# Minibinder design against a Desulfovibrionaceae CAAX prenyl protease 2-like protein

The target is the CAAX prenyl protease 2/Lysostaphin resistance protein A-like domain-containing protein from Desulfovibrionaceae.

Target sequence: MKGVWREIRESLDIGRFAGSFRDRWVWLAFLLGGIGLLFPSGGLPPLWRLAFAAMTEELAYRALLQRQLEQCVPGKWGLFTGGMLLTSALFALSHLPTHTPLMAALTFFPSLAFGALWTRHRSLWLCAAVHFWYNLLFFL

Starting minibinder: PPPPFIAGLSRDDQRFLARHLFTFLPIFRLTRPLYKYNRKKNPDRYADEEDEEEEEEDDDEDDAFEREILRAILALLNQ

All structures and binding outcomes described here are computed predictions, not measurements.

## Binder helix 1 and the target's helical surface

The first candidate makes D13→V + F28→V in the starting design. Binder D13 rests against target W48 and forms a salt bridge with R49, while binder F28 touches target M1, W5 and L64. The candidate ranks far lower. V13 keeps the W48 contact without the salt bridge, and V28 only grazes L64. Both lost charge pairing and lost aromatic packing may contribute. The starting design remains the current lead.

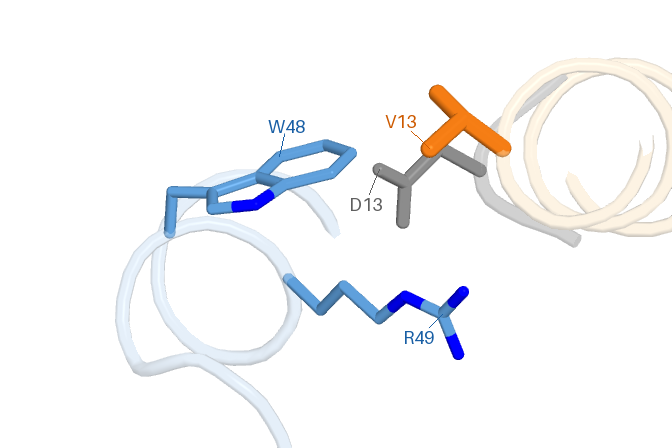
Binder D13→V beside target W48 and R49, with the old side chain gray, the new one orange and target residues blue. The close-ups each come from a single predicted structure, whose polar contacts are dashed; the description keeps to bonds found in a majority of the models.

Next comes F16→L + H20→R. Binder F16 lies against target W48, R49 and F52, and binder H20 touches target F52 and A53 and hydrogen-bonds to E57. The ranking hardly moves, and the pair is not kept. L16 reaches the same residues, and R20 forms a salt bridge with target E57, so each replacement plausibly does its predecessor's job.

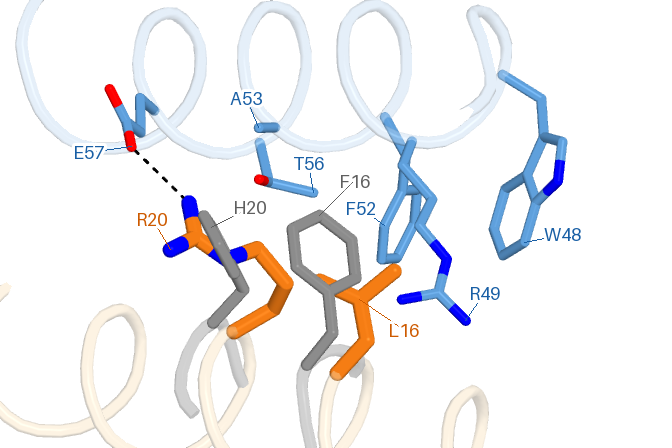
Binder F16→L + H20→R with target W48, R49, F52, A53 and E57.

L17→E replaces a binder leucine that sits against target W48 and F52. The result is a poorer predicted binder and is dropped. The glutamate still touches both rings, so the likely cost is chemical: a carboxylate gives up water beside a hydrophobic surface without gaining a charged partner.

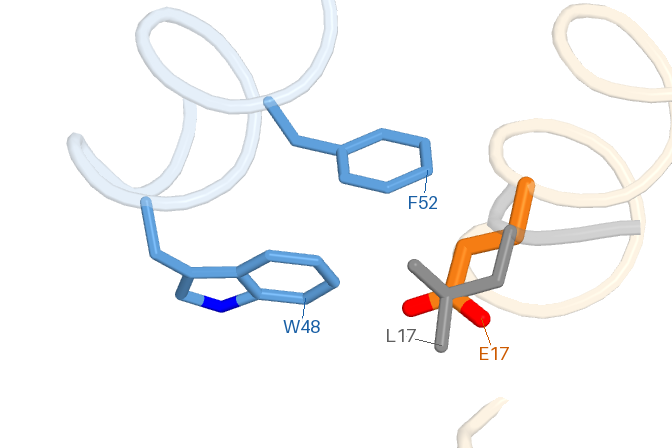
Binder L17→E beside target W48 and F52.

In T31→S + R45→K, the binder threonine contacts target M1 and L64. The loop arginine hydrogen-bonds to target Q71 and lies near the like-charged R67. This candidate ranks level with the current lead, which stays. S31 retains only L64, and K45 just brushes Q71. The lost contacts may be minor, or offset by less repulsion from R67.

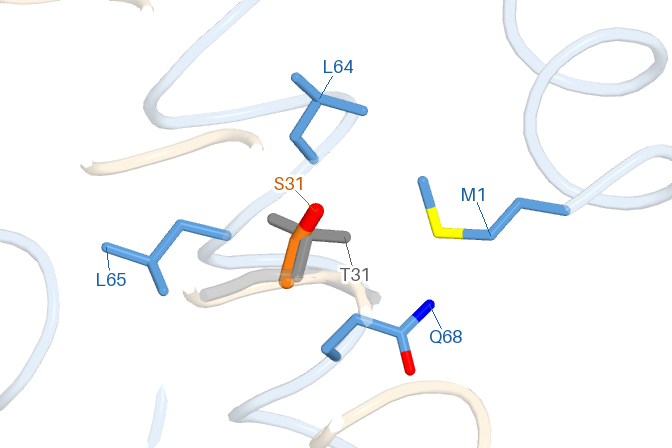
Binder T31→S among target M1, L64, L65 and Q68.

## Acidic binder residues at the target's N-terminus

E54→D shortens a side chain in binder helix 2 that forms a salt bridge with target K2. Predicted binding is about the same, and the change is not adopted. D54 has no steady target contact, which suggests that this bridge adds little, as is common for charge pairs exposed to water.

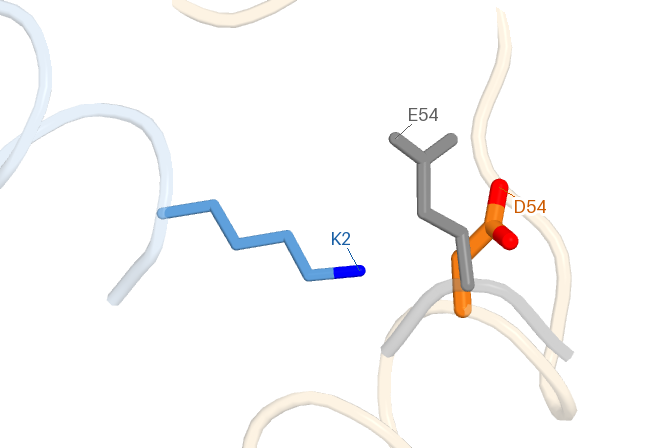
Binder E54→D near target K2.

In the binder's loop, E49→V replaces a glutamate that hydrogen-bonds to the backbone of target G3 and pairs with R6. This candidate is expected to be a stronger binder and becomes the current lead. V49 lies against target K2, binder Y35 and Y46 now touch target G3, and Y35 hydrogen-bonds to its backbone. The bridge from binder E54 to K2 disappears. The target's N-terminus seems to settle more snugly against the binder, which may outweigh the lost charge pairs.

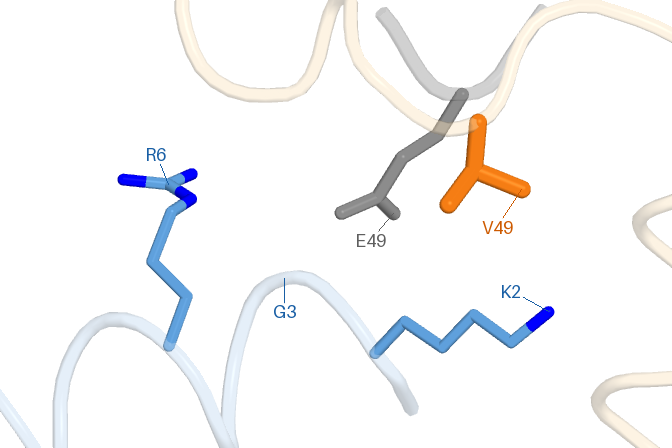
Binder E49→V with target K2, G3 and R6.

## The middle of helix 1 and its surroundings

With V49 in place, the next candidate adds F24→K + F65→Y. Binder F24 covers target L59, A60 and L64, and binder F65 touches target W5. It is a far poorer predicted binder and is discarded. K24 turns toward target E57 and Y61, forming a salt bridge with E57. Y65 has no steady contact, and binder F28 loses target M1 and W5. The new bridge apparently cannot repay so much hydrophobic packing, though neither change is tested alone.

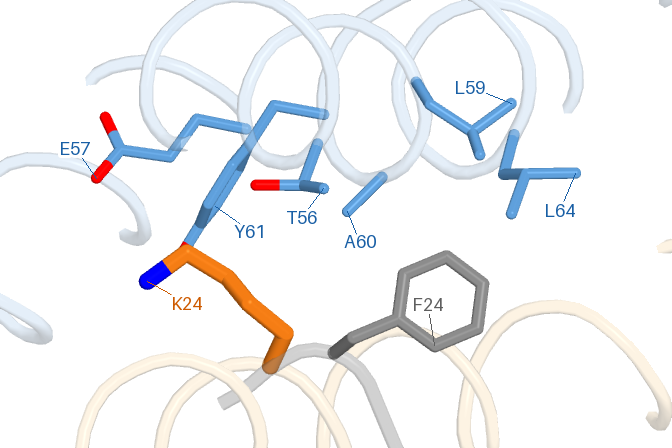
Binder F24→K with target E57, L59, A60, Y61 and L64.

L30→W + D48→P alters a binder leucine that touches target L65 and a loop aspartate that, in the current lead, pairs with target R6. The rank is essentially unchanged, and neither change carries forward. Neither new residue holds a steady target contact, while binder E61 picks up target K2. The old contacts therefore look dispensable or easily compensated.

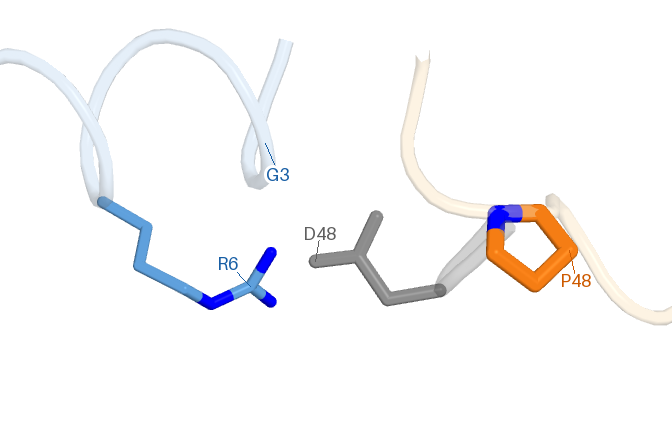
Binder D48→P near target G3 and R6.

D48→Q, on its own, removes the binder charge that pairs with target R6. It ranks alongside the current lead without replacing it. Q48 makes no lasting contact, and binder Y46 gains a hydrogen bond to target R67. As with proline, the R6 bridge appears optional. Both candidates also lose the contact between binder Y35 and target G3, so that contact alone probably does not explain the gain from E49→V.

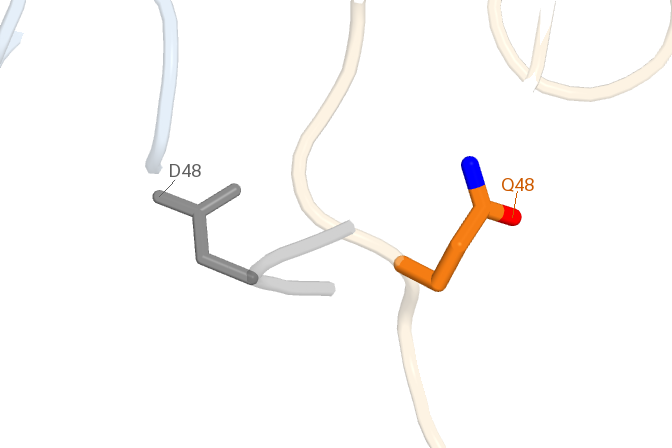
Binder D48→Q, with the old binder laid onto the new pose and no target residue close enough to draw.

K41→R changes a residue late in binder helix 1 that only skims target Q71. The candidate is neither a better nor a poorer predicted binder, so K41 stays. The arginine finds no steady partner, consistent with a position at the rim of the interface.

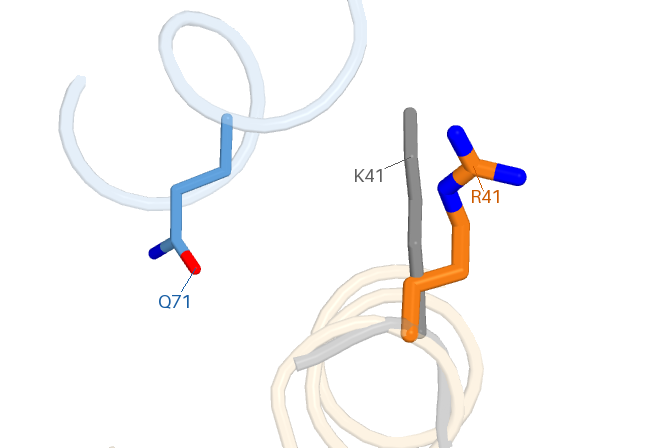
Binder K41→R near target Q71.

## Helix 1 opposite target M1, W5 and L64

F28→V now appears alone, replacing the binder ring that spans target M1, W5 and L64. It is expected to be a weaker binder and is set aside. V28 makes only glancing contact with M1 and L64 and none with W5, and binder R45 and Y46 lose contacts too. Valine is probably too short to link the target's N-terminus with its helical surface, which likely explains part of the first candidate's drop.

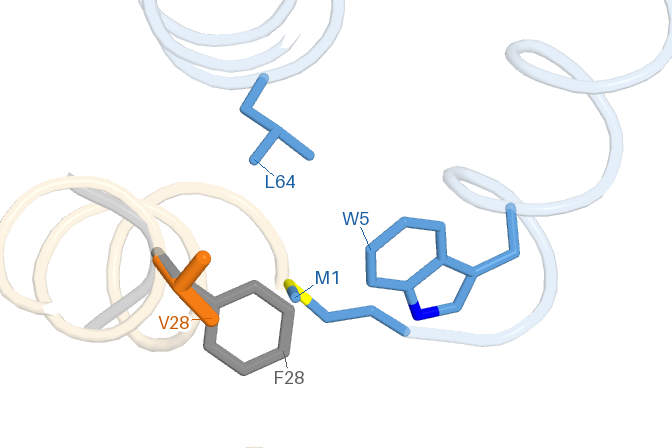
Binder F28→V with target M1, W5 and L64.

R32→Q + E57→Q neutralizes binder R32, which leans on target M1, and binder E57, which grazes target K2. The pair ranks lower and is not kept. Q32 still touches M1, Q57 has no steady contact, and hydrogen bonds vanish from binder Y46 to target Q68 and from binder D58 to the target K2 backbone. A looser hold on the N-terminus is plausible, but the responsible change is unclear.

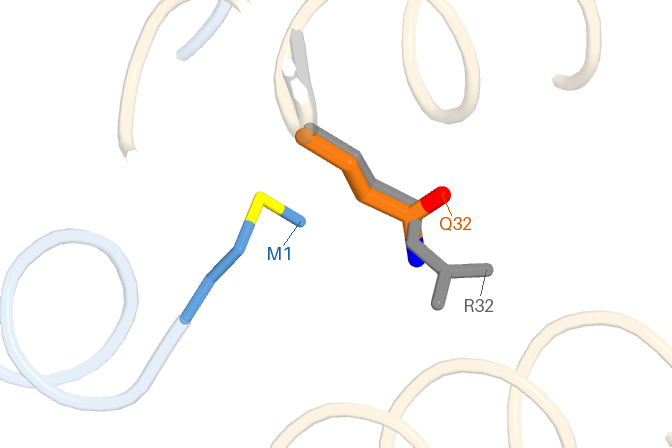
Binder R32→Q beside target M1.

D12→N + F28→I combines a change at binder D12, in faint contact with target R49, with another replacement of the ring facing target M1, W5 and L64. The candidate is expected to be a much weaker binder and is dropped. N12 stays marginal, while I28 scarcely reaches L64. The resemblance to valine suggests that hydrophobicity alone is not enough at position 28, although D12→N may share the cost.

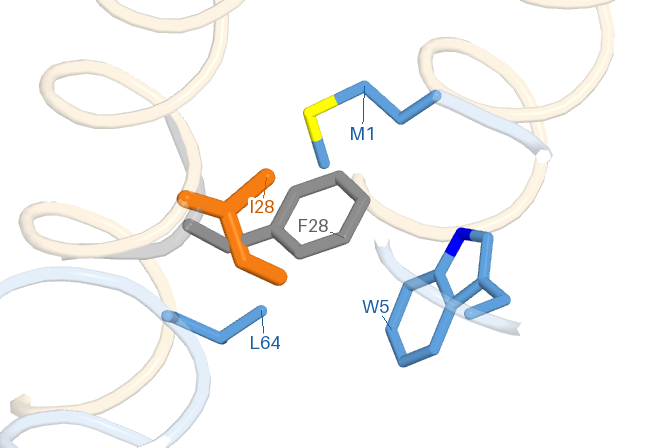
Binder F28→I with target M1, W5 and L64.

## Along helix 1 and into the loop

H20→Q + T31→S revisits binder H20, which touches target F52 and A53 and hydrogen-bonds to E57, and binder T31, which touches target M1 and L64. This is a better predicted binder, and both changes join V49 in the current lead. Q20 hydrogen-bonds to target T56 as well as E57, and S31 keeps L64. Binder F28 and R32 shift from target M1 to V4, and binder F16 gains target A53. The flexible amide, which can both donate and accept hydrogen bonds, may suit this polar spot, and the smaller serine may let the N-terminus repack. T31→S made no clear difference earlier beside R45→K, but neither change is isolated.

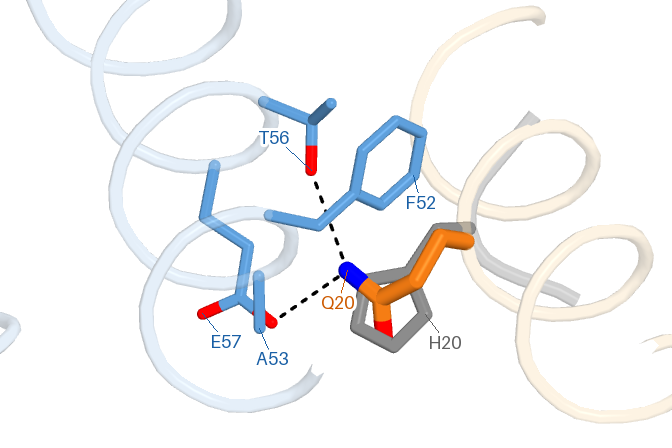
Binder H20→Q with target F52, A53, T56 and E57.

L30→V trims the binder side chain resting on target L65. The candidate ranks about the same, and leucine stays. V30 hardly reaches L65, agreeing with the tryptophan variant that this contact probably contributes little.

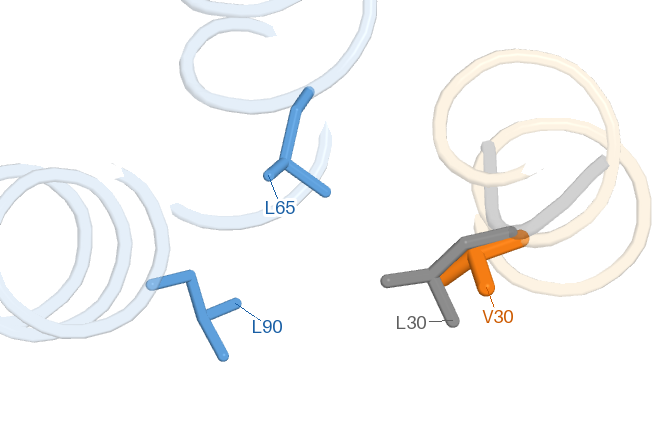
Binder L30→V near target L65 and L90.

Y35→R replaces a binder ring that now lies against target G3 and V4. The candidate ranks lower, so tyrosine is retained. R35 touches target V4 and Q68, but binder F28 and R32 lose V4, and binder R45 loses its backbone hydrogen bond to target R6. The flat ring may position the N-terminus for its neighbors better than a flexible, charged chain can.

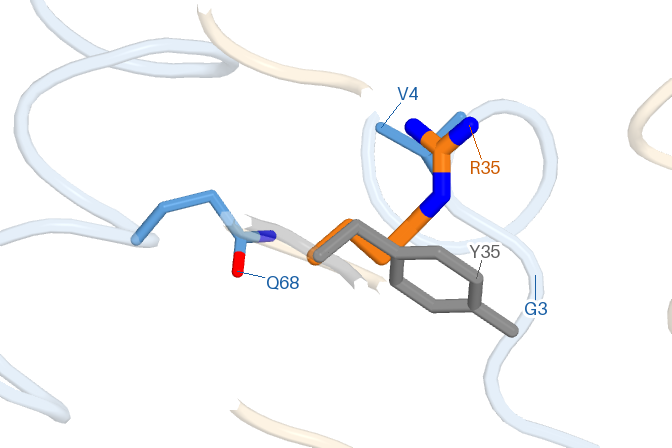
Binder Y35→R with target G3, V4 and Q68.

E50→M changes a binder loop residue with no steady target contact. Predicted binding is much the same, and the change is left out. Methionine finds no partner either, so its added hydrophobic surface presumably goes unused.

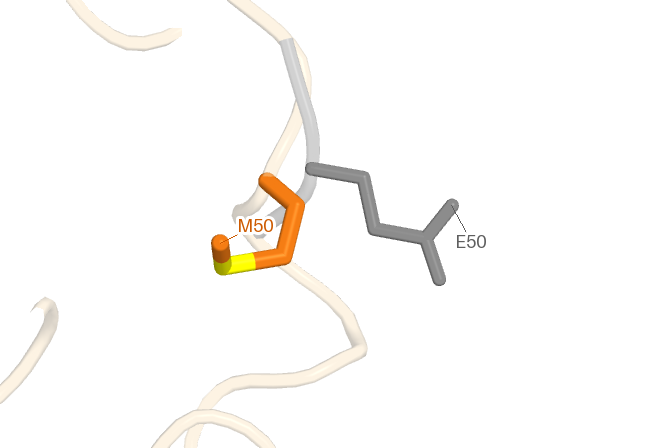
Binder E50→M, with no target residue near enough to draw.

In R19→A + I27→V, binder R19 lightly touches target T98, and binder I27 sits against target A60, Y61 and L65. The candidate ranks about even with the current lead and does not replace it. A19 has no steady contact, V27 keeps the isoleucine's partners, and binder F24 gains target T56. Binder Q20 loses its hydrogen bonds to target T56 and E57, which cautions against crediting the earlier gain to those bonds alone.

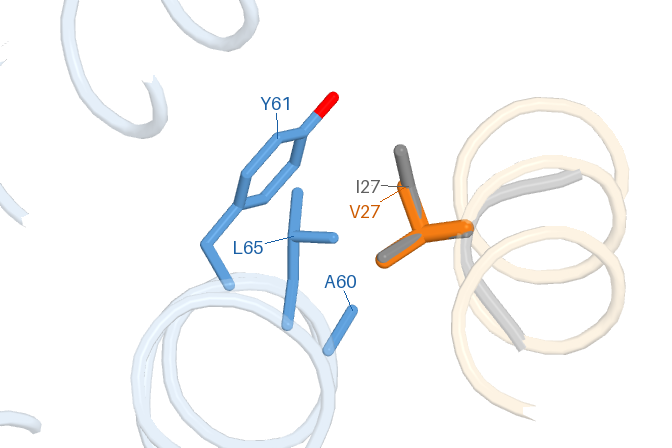
Binder I27→V with target A60, Y61 and L65.

## The interface as a whole

The best design overall carries H20→Q + T31→S + E49→V. It is expected to be a stronger binder than the start, and its interface is predicted with confidence.

Final sequence: PPPPFIAGLSRDDQRFLARQLFTFLPIFRLSRPLYKYNRKKNPDRYADVEDEEEEEEDDDEDDAFEREILRAILALLNQ

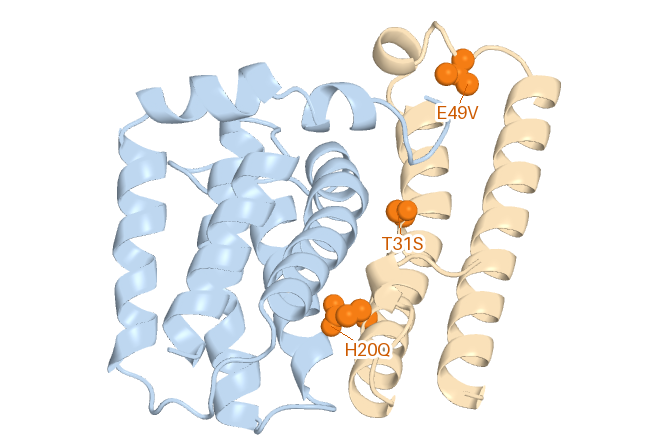
The final complex, with the target pale blue, the binder pale orange and side chains that differ from the start as orange spheres.

The predictions favor a long helix with a largely hydrophobic face running from target W48 and F52 to L64 and the N-terminus. Single changes give the clearest guidance: a large aromatic at binder position 28 for target V4, W5 and L64, a nonpolar residue at 17 for target W48 and F52, and tyrosine over arginine at 35 for target G3 and V4. Binder F24, F65, D13, R32 and E57 also look worth keeping, though that evidence comes from paired changes.

Valine is favored over glutamate at binder position 49, as is glutamine at 20, facing target T56 and E57, when combined with a small serine at 31. Binder positions 16 and 27 appear to accept smaller hydrophobic residues, and 19, 30, 41, 45, 48, 50 and 54 tolerate the replacements tried. The predictions argue against smaller branched side chains at 28, against charge at 17 or 35, and probably against trading hydrophobic packing at 24 for a salt bridge.